Client: The target is the anti-adapter protein IraM from Enterobacteriaceae.

Target sequence: MEWIVIDTVICSSSGITFSTVWNKIKLILWYQSDVFLPPGSTFTPINSGIIMNNKQIPLTIYNVTPFNKRFWYLIKNNKDCPGKSVKTKSICPNNQCMLTICPYGLYK

Starting antibody Fv: VH: EVQLEESGPELVKPGASVKISCKASGYDAALYNYNWLRQKPGQGLEWIGWVISYYTSYNEKFKDKATLTADTSSSIVYMHLSSLTSDDNAVYFCTRRLFQGGLDYWGEGTLLTVSS VL: DILMTQTPLSLPVSLGDQASISCRSSQSLLFFGGTNKLEWYLQKPGQSPTLLIYKASNRASGVPDRFSGSGSGTDFTLKISRVEAEDLGVYYCFQSTRAPYTFGAGTKLEVK

Co-folded model of the target and the binder:
Amino acid sequence: MEWIVIDTVICSSSGITFSTVWNKIKLILWYQSDVFLPPGSTFTPINSGIIMNNKQIPLTIYNVTPFNKRFWYLIKNNKDCPGKSVKTKSICPNNQCMLTICPYGLYK
Amino acid sequence: EVQLEESGPELVKPGASVKISCKASGYDAALYNYNWLRQKPGQGLEWIGWVISYYTSYNEKFKDKATLTADTSSSIVYMHLSSLTSDDNAVYFCTRRLFQGGLDYWGEGTLLTVSS
Amino acid sequence: DILMTQTPLSLPVSLGDQASISCRSSQSLLFFGGTNKLEWYLQKPGQSPTLLIYKASNRASGVPDRFSGSGSGTDFTLKISRVEAEDLGVYYCFQSTRAPYTFGAGTKLEVK
């Protein structure tokens, strides 16, 4: 089952990546990868990452959330990580963290 | 087989600018993360920044000195250094960074000499 | 900025000895997901550095098993179980948990 990358944004301070992806539903992946996933590229998910251009590419997935237009606007318009300006040292500022992992490089 | 070919040594005058290139070959290079490092004579290593496609991150120390770009069609990464002084004398390395595996391939380094 | 402190700065050894190099960071190197973004590099004279260890304890491809890395958080160690002549040079630890990414000052491994 192939997914299409719609858009990708990289947090410059940590390298954590956000991609909007599509296959019947629209999701935001919060991850890191050795390779950039350009808009328009297609991939197949596997247990350890993805297959793209017939190559297995490891992904470290931190979160998968439904697409949210307001959240995506904040990610896309923040050149640094969306949580970079947050002064809390150990608390993730985003209540949308579905896992114990904070996509802004903070521990919960 | 992965290779990173840096441009050759540069001898320039103070106040000049230089553009150092790093051509990646032997793999799908346009999608990887490339880092630039500096090593002054007899000294350790300093991280300058990284570039992947149109995204960059810079060490604040170098934000007014270095500009990193990538030409994805040619698989060449560039570092532009401006307003050069003798403090910029160093070898400059390009390297590929794997998030899971570190700086796994290195260029041979580009010697920059700034002299009057 | 995360300060990386290596000890010792110079480590004279006899060939065949065990060598141990310490790297301490001013902040935890645990990254999102529980991995330490700590690496070890060897730079031989006149050469580019080469990767030895990534994620604190994983050997890079082609690195002999006499090299081992350990540690977590702020304290990390590189060990060489039996030093060979090809192991001589300067060892650097490096963190990529948080920009700016930073190196230790280096440890020169040399023959007594």

Consultant: Every structure and outcome here is a computed prediction, and none has been measured in an experiment.

Client: What does H:I52K do? I number each chain sequentially, with H: for heavy, L: for light and no prefix for the target.

Consultant: H:Ile52, in CDR-H2, rests against Phe36. The mutation is predicted to be advantageous, and this mutant becomes the running best. Lysine keeps Phe36, reaches Ile10 and Val35, and hydrogen-bonds to the Ser33 backbone. H:Trp50 also gains Ile10, while L:Phe31 loses Gln32. Lysine probably fits because its long carbon chain can lie across hydrophobic residues while its amino group reaches a polar partner.

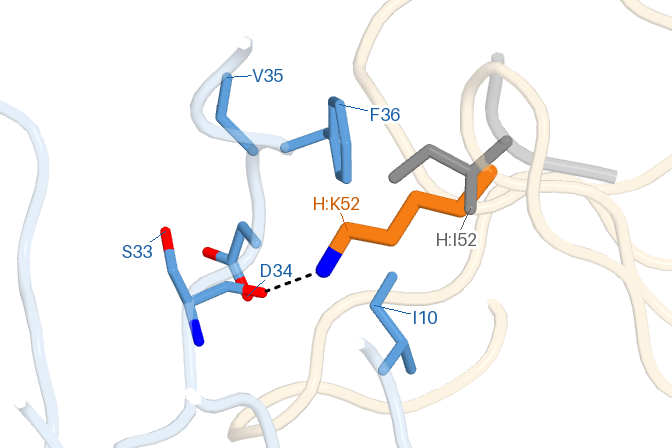
H:I52K, with the old side chain gray, the new one orange, and target residues Ile10, Ser33, Asp34, Val35 and Phe36 blue. Dashes in these pictures mark polar contacts in a single prediction; some don't hold up in repeat predictions, and the text doesn't count them.

Client: What about H:Y32R?

Consultant: H:Tyr32, in CDR-H1, lies against Asp34 and Val35. Arginine is predicted to be damaging, so the running best stands. It touches both residues and adds a salt bridge to Asp34, while L:Phe31 regains Gln32 and L:Phe32 loses the target's Leu99. The charge pair may not repay the loss of the ring and the cost of stripping water from the charges.

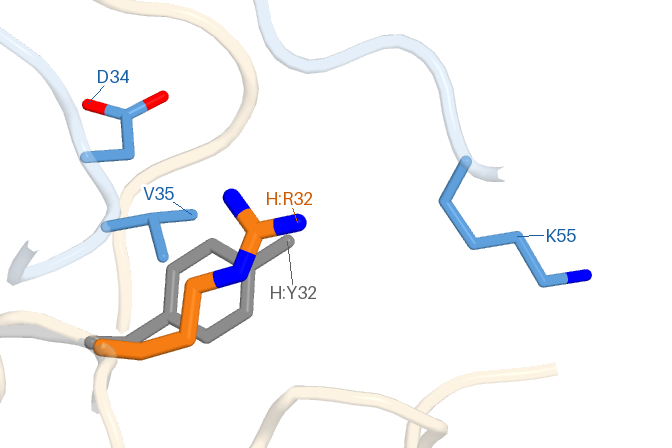
H:Y32R beside target residues Asp34, Val35 and Lys55.

Client: How does H:S53G fare?

Consultant: H:Ser53, in CDR-H2, touches Phe36. Removing its side chain is predicted to be severely damaging. Glycine only grazes Phe36, and although new backbone hydrogen bonds form to Asp34, H:Tyr32 and H:Leu98 lose that residue and H:Lys52 loses Val35. A more flexible loop may hold its neighbors in place less well.

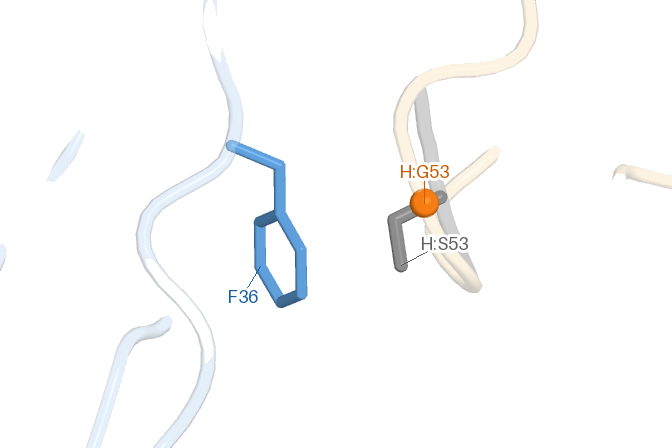
H:S53G next to the target's Phe36.

Client: And H:L98I?

Consultant: H:Leu98, in CDR-H3, sits against Asp34. The swap is predicted to be highly damaging. Isoleucine hardly reaches Asp34, and gains elsewhere, including a salt bridge from H:Asp28 to Lys55, do not rescue it. The two side chains are equal in size, so branching closer to the backbone may be what suits this loop poorly.

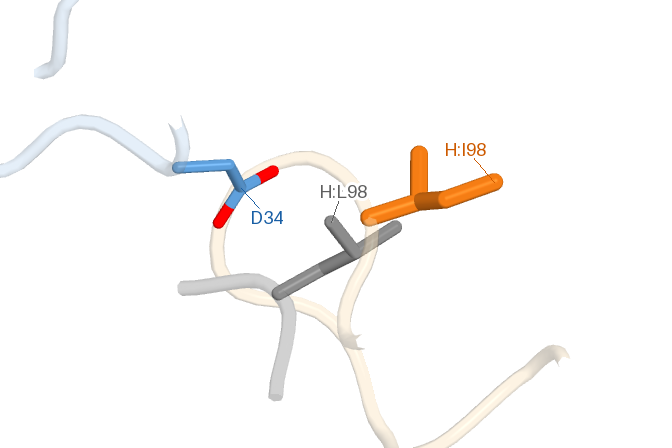
H:L98I with the target's Asp34.

Client: What happens with L:F31V?

Consultant: L:Phe31, in CDR-L1, contacts Ser14 and Ile16. Valine is predicted to be severely damaging. The antibody can no longer be placed reliably on the target, so there are no new contacts to interpret. Valine is plausibly too short to cover the surface that the ring covers.

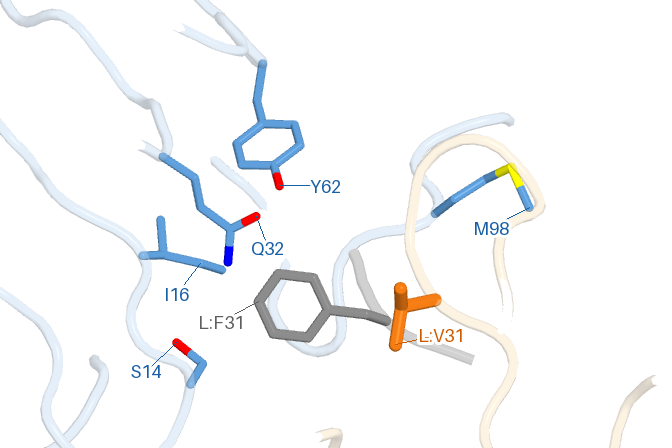
L:F31V among target residues Ser14, Ile16, Gln32, Tyr62 and Met98.

Client: What does H:F99P do?

Consultant: H:Phe99, in CDR-H3, leans on Gln32 and hydrogen-bonds through its backbone to Asp34. This mutation is predicted to be very damaging, leaving no dependable model of the complex. Proline has no amide hydrogen and restricts the backbone, so it may break that bond or distort the loop.

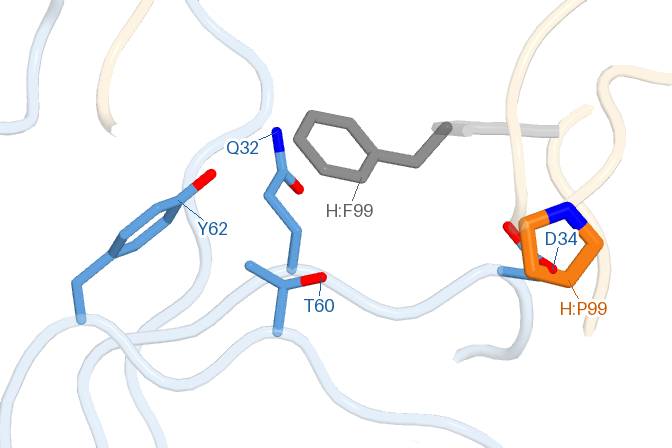
H:F99P laid onto the earlier design's pose, with target residues Gln32, Asp34, Thr60 and Tyr62.

Client: How about H:Y27D?

Consultant: H:Tyr27, in CDR-H1, touches Asn53. Aspartate there is predicted to be damaging. Both it and H:Asp28 form salt bridges with Lys55, but the Asn53 contact goes. Charge pairs near water are often worth little, and these seem a poor exchange for the tyrosine.

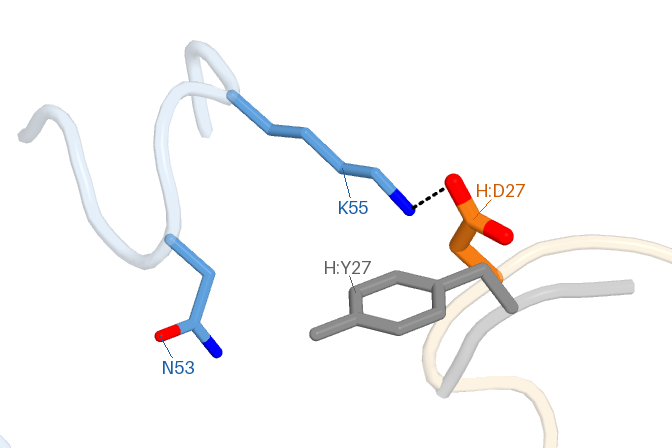
H:Y27D near target residues Asn53 and Lys55.

Client: What of a mutant combining H:S57W, L:F32L and L:Y101W?

Consultant: H:Ser57, in CDR-H2, touches Ser12 and hydrogen-bonds to its backbone. L:Phe32, in CDR-L1, contacts Ile16, Tyr62, Leu99, Ile101, Cys102 and Pro103, while L:Tyr101, in CDR-L3, just brushes Ser14. Together the mutations are predicted to be damaging. H:Trp57 reaches Ser12, Ser13 and Asp80 but lacks the hydrogen bond, L:Leu32 keeps only Ile16, Tyr62 and Ile101, and L:Trp101 finds no lasting partner. The lost bond and reduced packing are plausible causes, though no single mutation can be blamed.

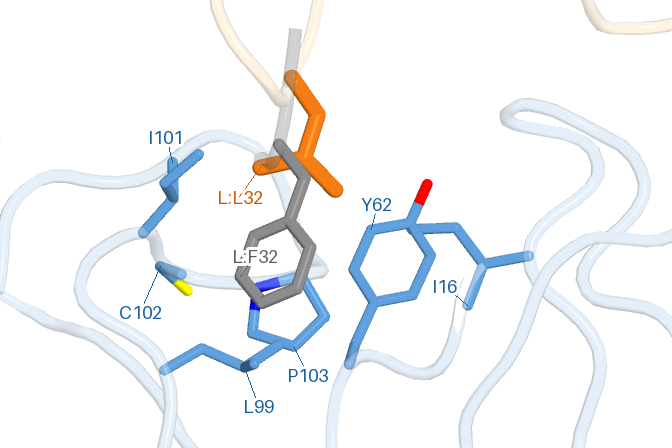
L:F32L with target residues Ile16, Tyr62, Leu99, Ile101, Cys102 and Pro103.

Client: And H:S53T?

Consultant: The running best still has H:Ser53 against Phe36. Threonine is predicted to be severely damaging. It keeps that contact, and the only loss is between L:Phe32 and Cys102, so the contacts do not explain the size of the effect. Taken with glycine, it suggests narrow limits on shape or backbone conformation here.

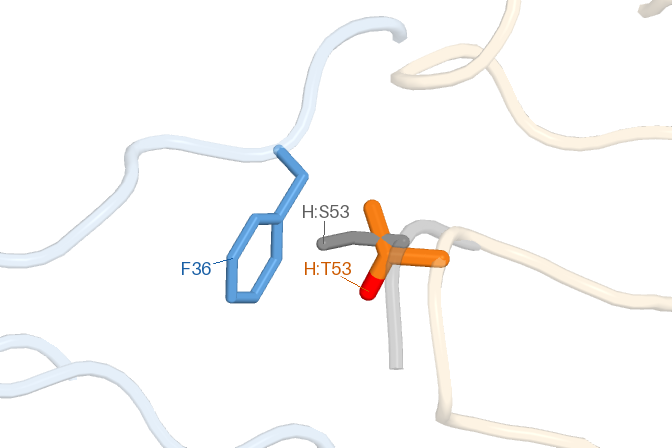
H:S53T beside the target's Phe36.

Client: What comes of H:W50T, H:K52L and L:R98T together?

Consultant: H:Trp50, in CDR-H2, covers Ile10 and Ser12. H:Lys52 spans Ile10, Val35 and Phe36 and bonds to Ser33, and L:Arg98, in CDR-L3, skims Ser13 and Gly105. The combination is predicted to be highly damaging, and no trustworthy bound arrangement emerges. Losing a large ring and the lysine's hydrogen bond at once may undermine CDR-H2, but the three effects cannot be separated.

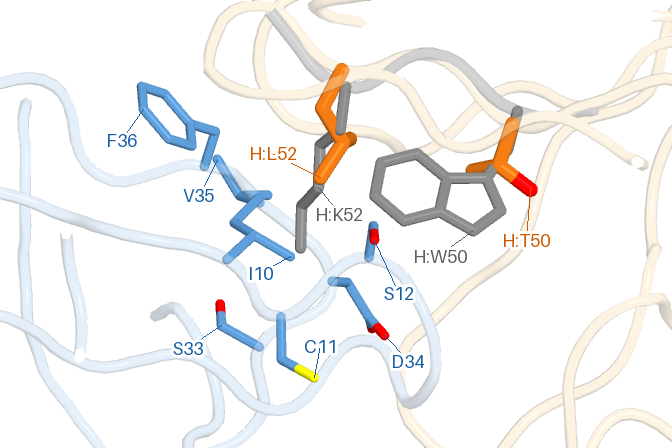
H:K52L and H:W50T laid onto the earlier design's pose, with target residues including Ile10, Ser12, Ser33, Val35 and Phe36.

Client: How does H:Q100H fare?

Consultant: H:Gln100, in CDR-H3, hydrogen-bonds to Thr60. Histidine is predicted to be advantageous and joins H:I52K in the running best. It keeps the Thr60 bond, bonds to Asp34 through both backbone and side chain, and lies against Asp34, Pro58 and Leu59. A ring that offers both polar atoms and a flat packing surface probably outweighs the few contacts lost by H:Leu31 and L:Phe32.

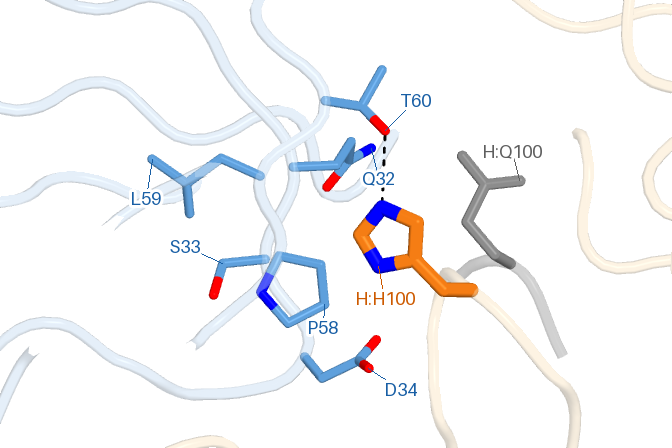
H:Q100H among target residues Gln32, Ser33, Asp34, Pro58, Leu59 and Thr60.

Client: What about H:Y55A?

Consultant: H:Tyr55, in CDR-H2, hydrogen-bonds to the Thr8 backbone and nestles against Val9, Ile10 and Phe36. Alanine is predicted to be severely damaging. It makes no stable contact, and the antibody shifts on the target. H:Lys52 gains a salt bridge to Asp34, but H:Leu31 loses Pro38 and its backbone bond to Phe36. The tyrosine appears to anchor the orientation of the heavy chain.

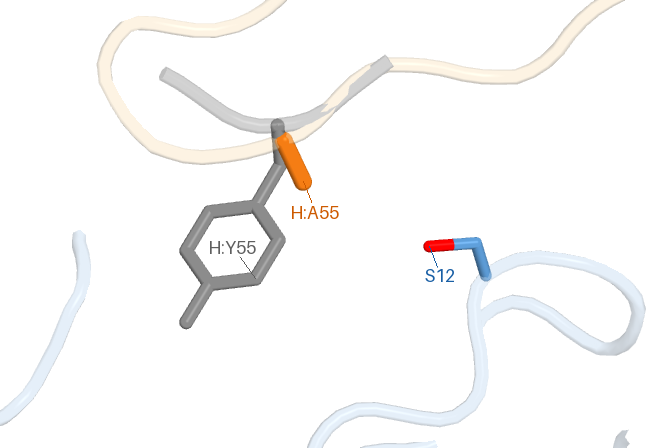
H:Y55A with the target's Ser12, the old binder laid onto the new pose.

Client: What does H:Y32L do?

Consultant: H:Tyr32 still meets Asp34 and Val35. The mutation is predicted to be very damaging. Leucine touches the same pair, but CDR-H3 contacts change: H:Leu98 loses Asp34, H:Phe99 trades Gln32 for Pro58, and H:His100 loses a hydrogen bond to Asp34. This position may matter partly through how it supports the neighboring loop.

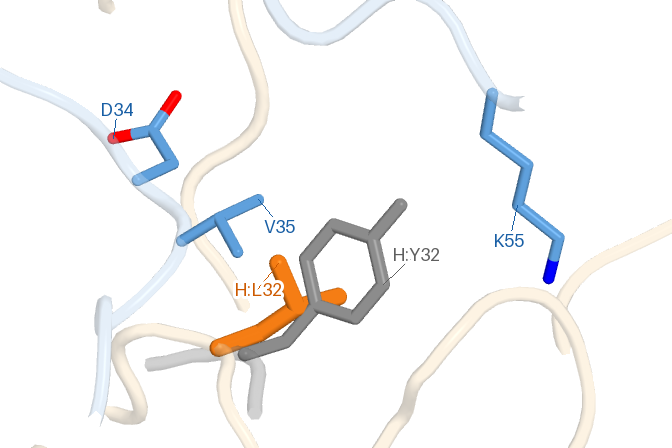
H:Y32L near target residues Asp34, Val35 and Lys55.

Client: And H:Y55G?

Consultant: This removes the tyrosine that bonds to Thr8 and contacts Val9, Ile10 and Phe36. It is predicted to be highly damaging, with no reliable placement of the antibody. As with alanine, the likely cause is that nothing replaces the ring and its hydroxyl.

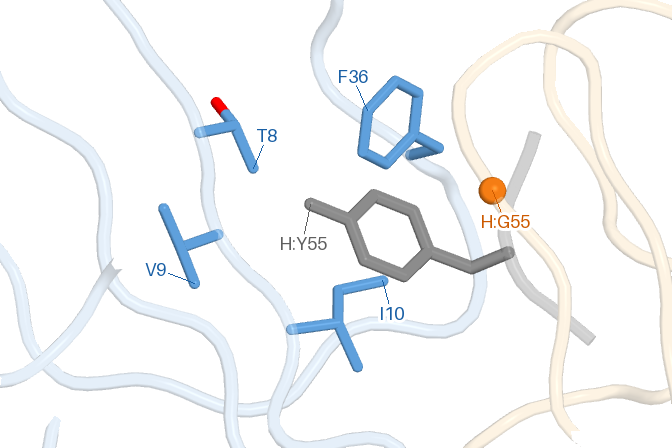
H:Y55G with target residues Thr8, Val9, Ile10 and Phe36.

Client: What happens when H:Y32R, H:F99L and L:T97V are combined?

Consultant: H:Tyr32 contacts Asp34 and Val35, H:Phe99 touches Gln32 with a backbone bond to Asp34, and L:Thr97, in CDR-L3, has no consistent target contact. The set is predicted to be advantageous, and all three enter the running best. H:Leu99 keeps both interactions and adds Pro58 and Leu59, H:Arg32 touches only Val35, and L:Val97 grazes Ser13. In CDR-H1, H:Tyr27 gains a hydrogen bond to the Gln56 backbone, H:Asp28 gains Val35 and H:Leu31 regains Phe36. Meanwhile H:Leu98 loses Asp34, and H:His100 loses its bonds to it.

Broader hydrophobic packing may outweigh those losses, but no one mutation can take the credit. H:Y32R alone is predicted to be damaging in an earlier background, so it may either depend on its companions or be a cost they cover.

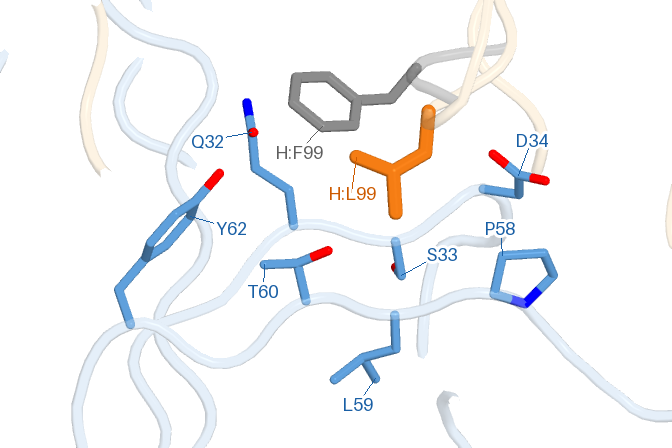
H:F99L among target residues including Gln32, Asp34, Pro58 and Leu59.

Client: How does H:Y55A fare in this background?

Consultant: H:Tyr55 still bonds to Thr8 and lies against Val9, Ile10 and Phe36. Alanine is again predicted to be severely damaging, this time without any dependable bound arrangement. The contacts gained elsewhere apparently cannot substitute for this tyrosine.

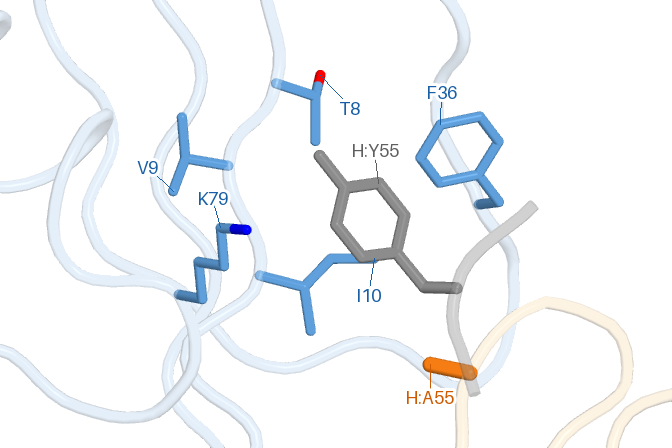
H:Y55A with target residues Thr8, Val9, Ile10, Phe36 and Lys79.

Client: Which design is best overall?

Consultant: The one carrying H:Y32R, H:I52K, H:F99L, H:Q100H and L:T97V. Its interface is modelled with confidence and is predicted to be far better than the starting one.

Final sequence: VH: EVQLEESGPELVKPGASVKISCKASGYDAALRNYNWLRQKPGQGLEWIGWVKSYYTSYNEKFKDKATLTADTSSSIVYMHLSSLTSDDNAVYFCTRRLLHGGLDYWGEGTLLTVSS VL: DILMTQTPLSLPVSLGDQASISCRSSQSLLFFGGTNKLEWYLQKPGQSPTLLIYKASNRASGVPDRFSGSGSGTDFTLKISRVEAEDLGVYYCFQSVRAPYTFGAGTKLEVK

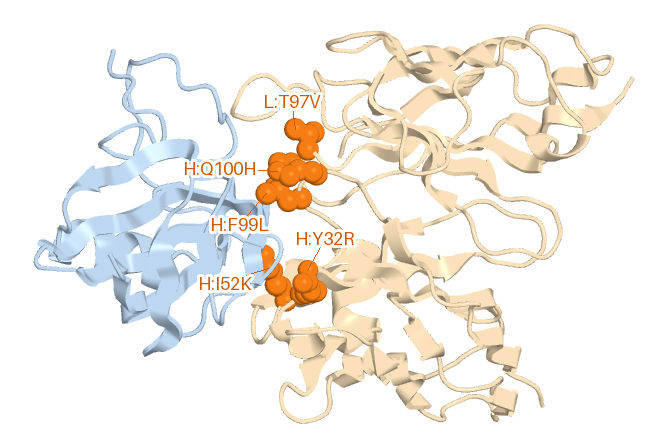
The whole final complex, with the target pale blue, the binder pale orange and the side chains that differ from the start as orange spheres.

Client: What does this target want from a binder?

Consultant: The predictions favor covering the hydrophobic patch of Val9, Ile10, Val35 and Phe36. That means keeping the ring and hydroxyl of H:Tyr55 and the long, amine-tipped H:Lys52, each of which combines packing with a hydrogen bond to the target's backbone, along with the small H:Ser53. H:Leu31, H:Trp50 and H:Ser57 add contacts on and around this patch, though none is tested alone.

In CDR-H3, they favor leucine over isoleucine at H:98, and a hydrophobic residue at H:99 that preserves the backbone bond to Asp34. Histidine is favored at H:100 when introduced, although it is not among the final design's steady contacts. On the light chain, the aromatic L:Phe31 and L:Phe32 cover Ile16 and Tyr62, with clearer evidence for the former.

The predictions disfavor shrinking H:Tyr55 or L:Phe31, glycine or threonine at H:53, leucine at H:32 and proline at H:99. They also caution against giving up packing for charge pairs, since every mutant that gains a salt bridge to Asp34 or Lys55 falls below the running best.